Mutating a minibinder against a bacterial GAF domain

A phenylalanine sits in a loop rich in hydrophobic residues, close to the edge of a beta sheet. Loop and sheet together form the binding site on the target, a GAF domain-containing protein from Bacillaceae. All structures and binding changes described here come from computation, not from laboratory measurement.

Target sequence: MRKSDFLDELRLEIGLAYDYALNQQDFIMRILKTIHAVAKKQITLTIHSYKNKKLELSYALGIRGLTREQELLGQGFLFADTMKMVTYVQRGRDHVLYLPIYDKDKLLYIISIKLMDTDYVVSKQDIIFAQELIQFIQAKQSSFQK

Starting minibinder, 71 residues: EEKLTIYVYLDPESVKSEDDIEQIRANLRALVQFAFGDDDDDTIKIVDKAIEKIRAIFFNADLSSKFFKIN

Structure prediction before any mutation:
């Protein structure tokens, strides 16, 4: 399967995740489960909630190979508003995408997508996809009524 | 000797002062540290080199790109 076909399949399934979602939390859970199911291997997905200037792990999927220390994303630092978009870091065969989700100027949580010990090439297409996902989630937040 | 590659997407209109740059530095150090469990001086030096490139681009040159790849 070509990468463009793979990412298009994800875009379709994520749109369906929105259509079937009951609320914002259900929407995000459906997105993460979709990414995990389509990628199938060596992927870990986390949500870190931003509370009291700290990031705390609130959800994880596919956490084999993570330690508790690796699941913790920095405590006590202020996440800069200038980093509202995707960040990608790579060392060796390990890749992590960080997708910060804001409500206006307030950071709500960070989705991380970790590809462990893989030959998968993270390219500009993957980065653009991740940025589109951030924008889609943020655009749809108000459509879920309390 | 392992390459640390960082892509960061920055809105040029959002980076206006050295305070913004220092917040980006702190965030990148935290994100790299928790991605790989690394806390060594070599990782810190690579992030600091990345920040110097970002500073040069934002304060010394006209920005036309929103993506920065940093090795």
């Amino acid at each position: 399967m070509r990468k463009s076909d793979f990412l298009d399949e994800l875009r379709l399934e994520i749109g369906l995740a929105y259509d079937y979602a009951l609320n914002q939390q259900d929407f995000i859970m459906r997105i993460l489960k979709t990414i995990h199911a389509v990628a199938k291997k060596q992927i870990t997905l986390t949500i870190h909630s931003y509370k009291n200037k700290k990031l705390e792990l609130s959800y994880a999927l596919g956490i084999r190979g993570l330690t508790r220390e690796q699941e913790l994303l920095g405590q006590g630092f202020l996440f800069a508003d200038t980093m509202k978009m995707v960040t990608y870091v790579q060392r060796g065969r390990d890749h992590v995408l960080y997708l910060p989700i804001y409500d206006k100027d307030k950071l709500l949580y960070i989705i991380s997508i970790k590809l462990m010990d893989t030959d998968y090439v993270v390219s500009k297409q993957d980065i653009i996809f991740a940025q589109e996902l951030i924008q889609f989630i943020q655009a749809k937040q108000s459509s879920f009524q309390k | 000797e392992e390459k640390l590659t960082i892509y960061v997407y920055l809105d040029p209109e959002s980076v206006k002062s050295e305070d913004d740059i220092e917040q980006i530095r702190a965030n990148l150090r935290a994100l790299v540290q928790f991605a790989f469990g690394d806390d060594d001086d070599d990782t810190i030096k690579i992030v600091d080199k990345a920040i110097e490139k970002i500073r040069a681009i934002f304060f010394n040159a006209d920005l036309s790109s929103k993506f920065f790849k940093i090795n």

The binder's first strand pairs with the target's strand at V86, Y88 and Q90. Its first helix runs across the target's loop at F77 and F79 and over the face of the sheet. Each step is compared with the working design, the best so far, which begins as the starting sequence.

Is Y7I predicted to be favourable or unfavourable for binding?

Result: Neither; it looks neutral, and Y7 stays. In the binder's first strand, Y7 hydrogen bonds backbone to backbone with target Y88 and rests against Y88 and I127. Isoleucine loses I127 but keeps both kinds of contact with Y88, while binder Y9 picks up target V86. The strand pairing evidently does not need an aromatic ring here.

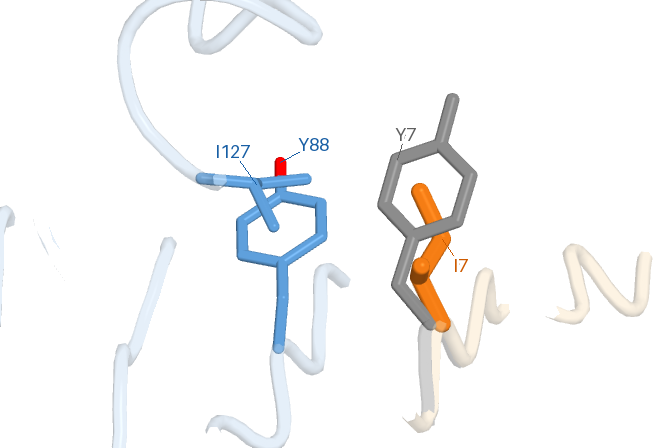
Y7I beside target Y88 and I127, with the old side chain gray, the new one orange and target residues blue. Throughout, dashed lines are the polar contacts of just the one model drawn; a bond that most other predictions lack is treated as absent in the text.

Does the model class D38Y as affinity-enhancing, affinity-reducing or neutral?

Result: Affinity-reducing in the prediction, so D38 stays. This binder loop residue forms a salt bridge with target R91. With tyrosine, the binder can no longer be placed reliably on the target. Losing the negative charge opposite the arginine is a likely cause.

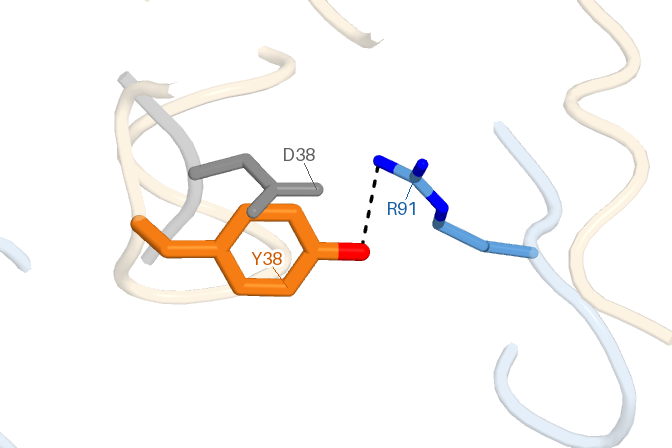
D38Y near target R91.

Is L4K predicted to hurt or help binding?

Result: It hurts badly in the model and is dropped. L4, in the binder's first strand, only grazes target Q90 and R91, yet the lysine variant has no dependable binding arrangement. Such light contact does not explain the loss. A positive charge may be unwelcome near R91, or the leucine may support the binder's own fold.

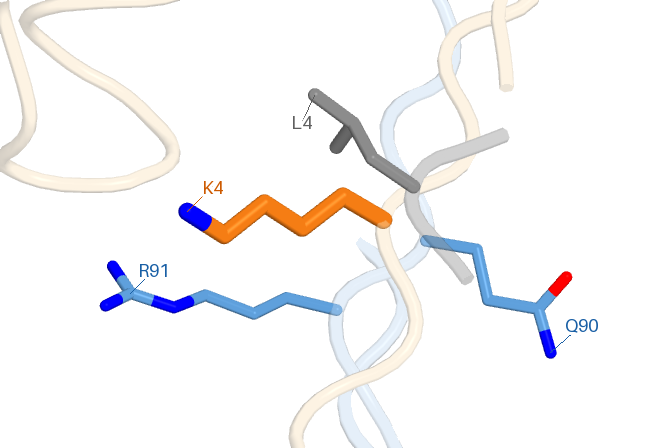
L4K near target Q90 and R91.

Would you expect F36E to help this binder engage the target?

Result: No, it should hinder engagement severely, and F36 stays. From the binder's first helix, the ring lies against target V89, Q90, R91 and D94. With glutamate, the model finds no convincing complex. Although R91 is nearby, an acid probably makes a poor cover for V89 and may be repelled by D94.

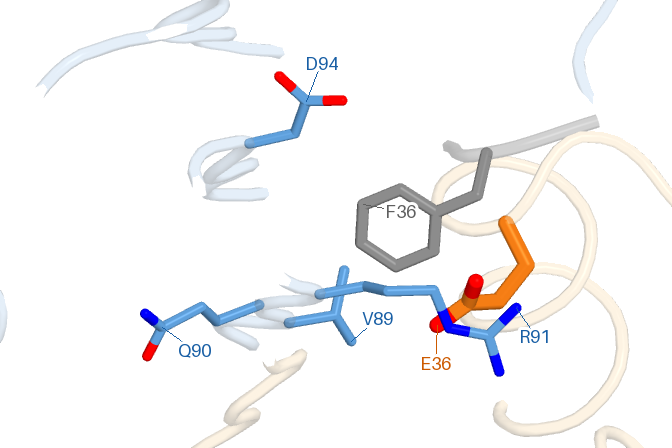
F36E laid onto the earlier design's pose, with target V89, Q90, R91 and D94.

Plainly put, does Y9T help or harm predicted binding?

Result: Neither, really, so Y9 remains. This first-strand residue touches target M85 and Q131 and pairs with the backbone of V86. Threonine gives up Q131, keeps the rest and adds a hydrogen bond to the V86 backbone. The new bond may offset the missing ring.

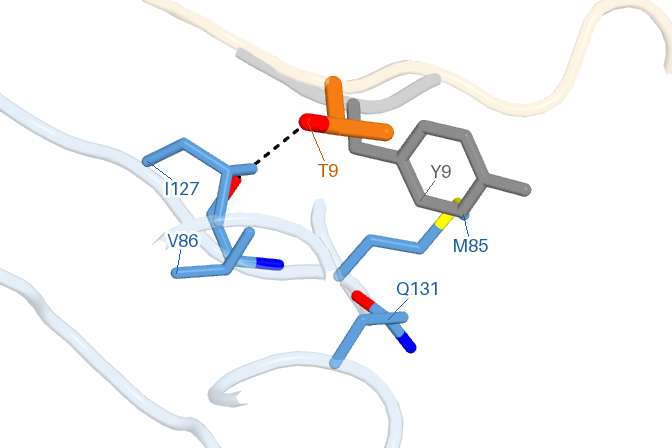
Y9T with target M85, V86, I127 and Q131.

Are Y7F and N27P together favourable or unfavourable for computed binding?

Result: Strongly unfavourable in the prediction; neither is kept. Binder Y7 had engaged target Y88 and I127, and N27, in the first helix, had lain against F77, F79 and M83. The double variant has no trustworthy placement. Proline is the likelier culprit, since it disrupts helical hydrogen bonding whereas Y7F only removes a hydroxyl, but this step cannot separate them.

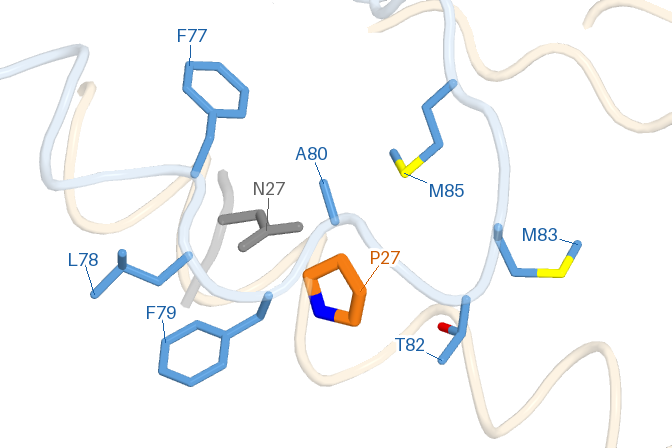
N27P beside the target loop that includes F77, F79, T82 and M83.

How is F67W classed in the model: affinity-enhancing, affinity-reducing or neutral?

Result: Neutral by prediction, and F67 stays. From the binder's second strand, it contacts I127 on a target helix. Tryptophan keeps that contact and also reaches V86, but binder Y9 loses its backbone hydrogen bond with V86. The gain and loss may cancel.

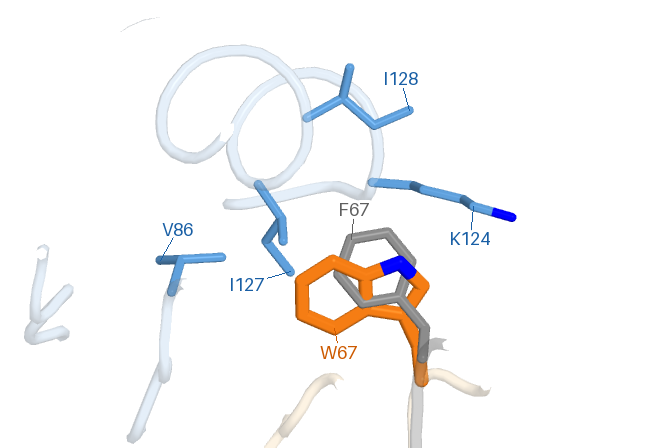
F67W with target V86, K124, I127 and I128.

Does E2D hurt or help the modelled binding?

Result: Neither, so E2 remains. In the loop at the binder's beginning, glutamate and aspartate both rest against target R91. With charge and contact preserved, side-chain length seems to matter little.

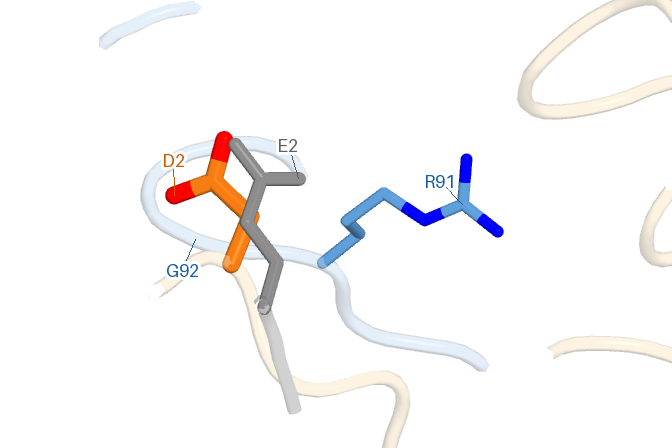
E2D near target R91 and G92.

Should F34M be expected to help the binder engage the target?

Result: Yes, it should help, and it enters the working design. F34, in the binder's first helix, contacts target L72 and L73. Methionine instead meets H48, L55 and Y98 on the target's strands, along with F77 in the loop. A flexible hydrophobic chain can probably settle where the rigid ring cannot. Binder F36 also gains target V96, while D20 and I24 lose T82 and A30 loses F77.

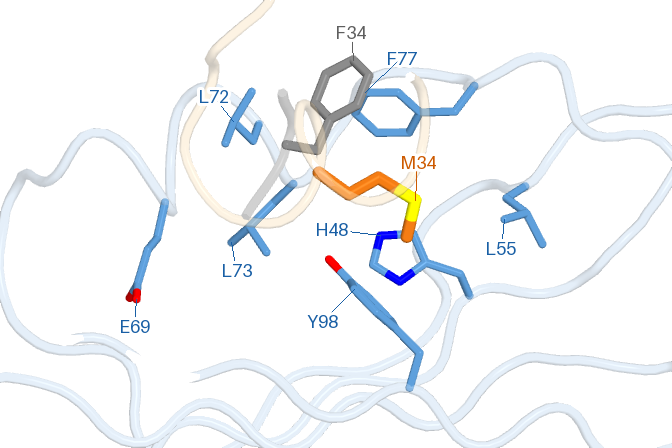
F34M among target H48, L55, L72, L73, F77 and Y98.

With M34 in place, does Y7I help or harm predicted binding?

Result: Neither, really, and Y7 again stays. In this design the tyrosine already lacks contact with target I127, and isoleucine reproduces its backbone bond and packing with Y88. Binder F67 gains target K124, to no evident benefit.

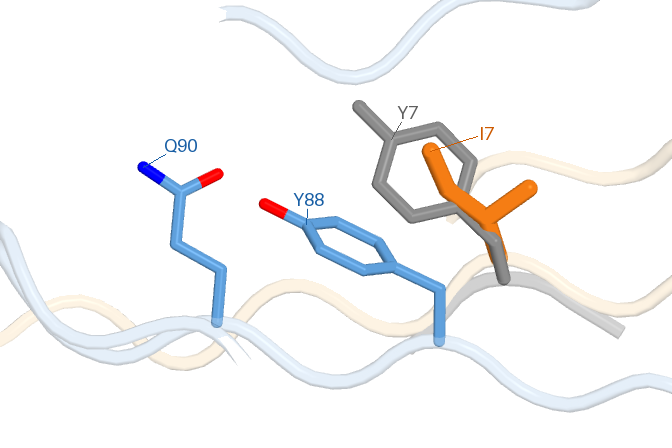
Y7I with target Y88 and Q90.

Is S14V favourable or unfavourable for predicted binding?

Result: Unfavourable in the model, and it is discarded. S14, in a binder loop, has no consistent contact with the target at this stage. Valine touches target T82, as binder D20 and I24 now do again, and E2 gains R91. These added contacts do not explain the decline; perhaps the branched side chain suits the loop's shape less well.

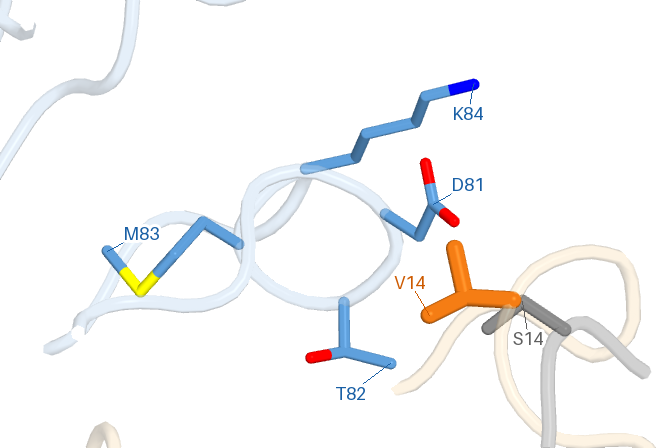
S14V near target D81, T82, M83 and K84.

Is Y7M modelled as affinity-enhancing, affinity-reducing or neutral?

Result: Affinity-enhancing in the prediction, so it joins M34 in the working design. Methionine preserves the backbone bond and packing with target Y88 and extends to V122. Binder F67 gains target K124, and I6 loses V89. The K124 contact also appeared with the neutral Y7I, so the better explanation seems to be a long, flexible chain reaching V122, which neither tyrosine nor isoleucine does.

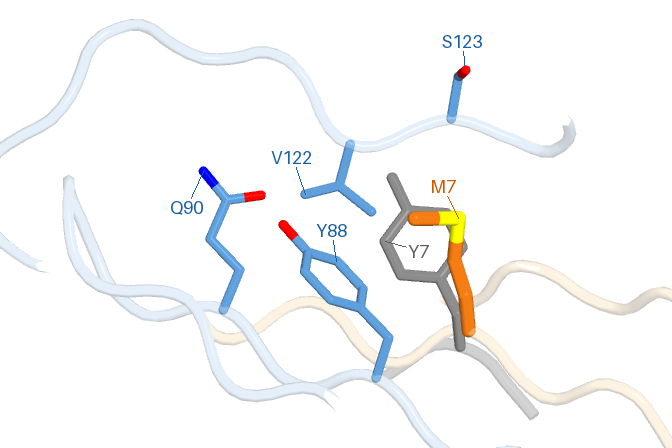
Y7M with target Y88, Q90, V122 and S123.

Is F36P expected to hurt or help binding?

Result: It hurts greatly in the prediction, and F36 stays. The ring's contacts with target V89, Q90, R91 and D94 vanish, and proline makes no lasting ones. Binder L31 loses its hydrogen bond to target Y98, and M34 trades H48 for E69. Proline may distort the helix, but glutamate also fared very poorly here, which suggests the hydrophobic ring itself matters.

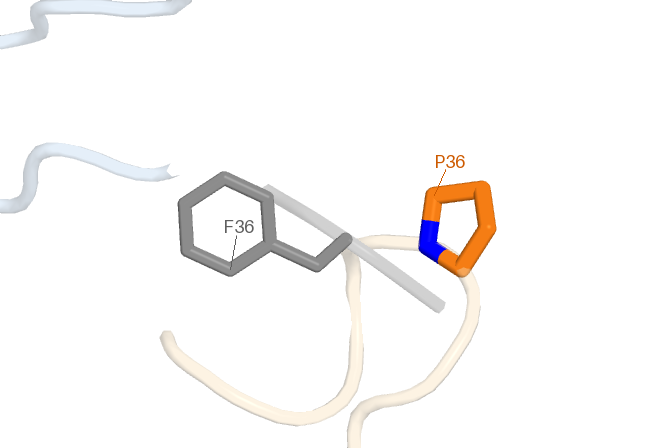
F36P, with the earlier binder laid onto the new pose.

Would you expect M7L with L31F to help the binder engage the target?

Result: No, the pair should hinder engagement severely, and both are dropped. Binder L7 keeps target Y88 but exchanges V122 for I127. In the first helix, F31 keeps leucine's contacts with T87 and Y98 and adds F79, M85 and I110, while binder Q23 loses T82 and M34 loses G74. The ring may be too bulky, or the loss of V122 may be costly; neither mutation is tested alone.

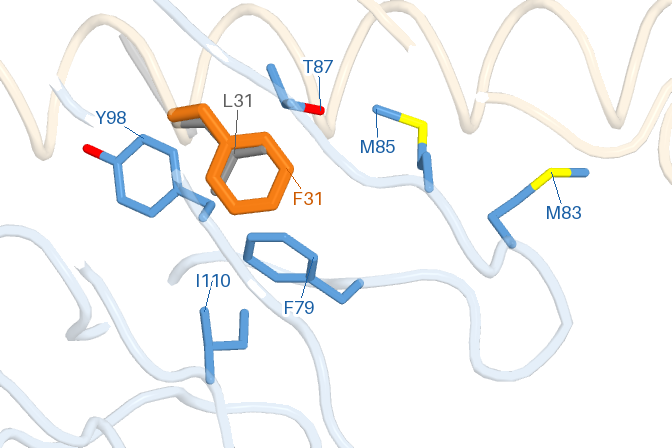
L31F among target F79, M83, M85, T87, Y98 and I110.

Do I6L and A30F together help or harm the computed binding?

Result: They help in the prediction, and both enter the working design. Position 6, in the binder's first strand, only brushes the target with either side chain. A30, in the first helix, barely reaches target F77 and L78, whereas F30 nestles against L55, L73, G76, F77 and L78. Binder L4, M7 and D20 also gain target R91, I127 and T82, respectively. Filling a hydrophobic gap with the ring is a plausible cause, though the gain belongs to the pair.

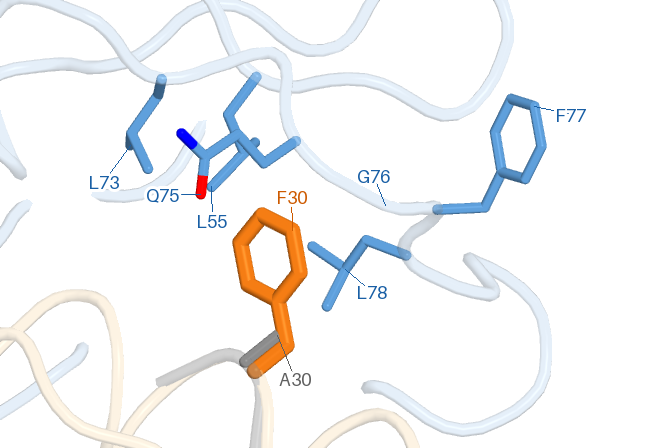
A30F among target L55, L73, Q75, G76, F77 and L78.

Are Q23N and N27I together predicted to be favourable or unfavourable?

Result: Unfavourable in the model; neither is kept. Both sit in the binder's first helix. Q23 touches target F79 and hydrogen bonds to T82, while the shorter asparagine makes no stable contact. N27 lies against L78, F79 and M83 and hydrogen bonds to the F79 and T82 backbones and the T82 side chain. Isoleucine keeps the packing and adds M85 but cannot make those bonds. Extra hydrophobic contact apparently does not replace this polar network.

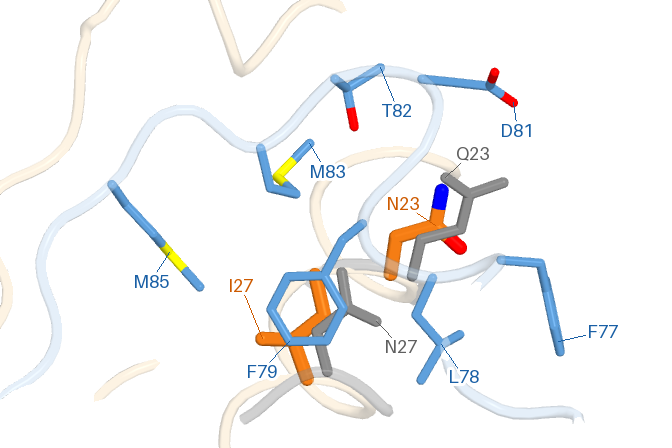
N27I and Q23N beside target L78, F79, T82, M83 and M85.

Does the model class N27S with F67A as affinity-enhancing, affinity-reducing or neutral?

Result: Strongly affinity-reducing by prediction, and both are dropped. Binder S27 touches only target F79, without asparagine's hydrogen bonds, and A67 loses the ring's hold on K124 and I127. Binder D20 and I24 also leave T82. Shrinking both side chains probably loosens separate parts of the interface, but their shares are unknown.

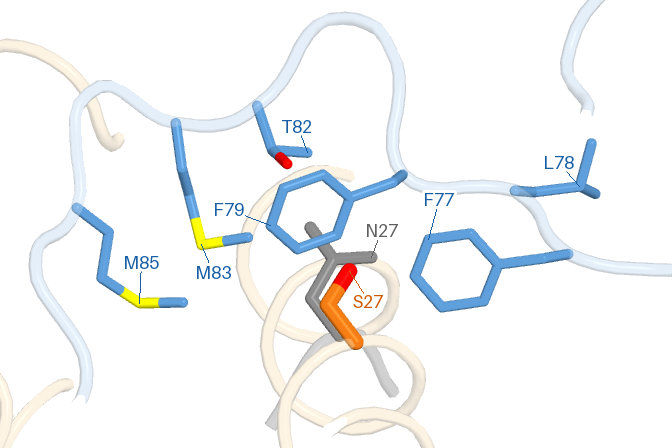
N27S beside target F77, L78, F79, T82, M83 and M85.

The best design overall carries I6L, Y7M, A30F and F34M. It is predicted to bind far better than the start, and its interface is modelled with confidence.

Final sequence: EEKLTLMVYLDPESVKSEDDIEQIRANLRFLVQMAFGDDDDDTIKIVDKAIEKIRAIFFNADLSSKFFKIN

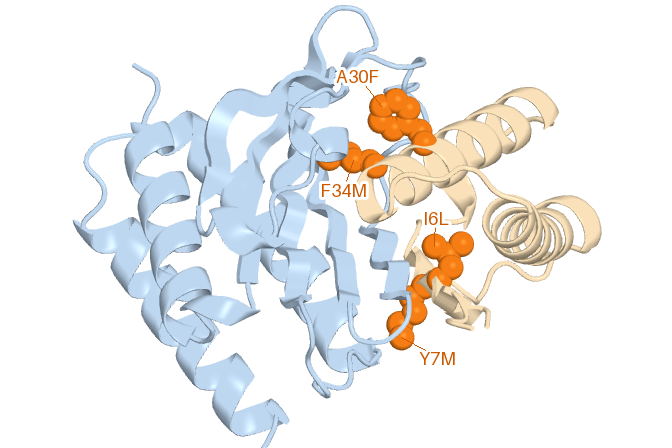
The whole final complex, with the target pale blue, the binder pale orange and side chains that differ from the start as orange spheres.

What does this target want from a binder? The predictions favour a strand that pairs through binder positions 5, 7 and 9 with target Q90, Y88 and V86, with a flexible methionine at 7 reaching V122. Along the helix, they favour hydrophobic side chains that fit their surroundings: methionine at 34 near target H48, L55 and Y98, and phenylalanine at 36 over V89. Phenylalanine at 30, introduced together with leucine at 6, covers the target loop around F77.

Polar contacts appear to count too. The predictions favour keeping binder Q23 and N27 for hydrogen bonds around target T82, and an acid at 38 near R91. Positions 2 and 9 tolerate the replacements tried, and 67 accepts either phenylalanine or tryptophan against target I127.

They argue against proline in the binder's helix, lysine at 4, glutamate at 36 and valine at 14. Enlarging L31 and shrinking F67 are also suspect, although each is seen only alongside another mutation.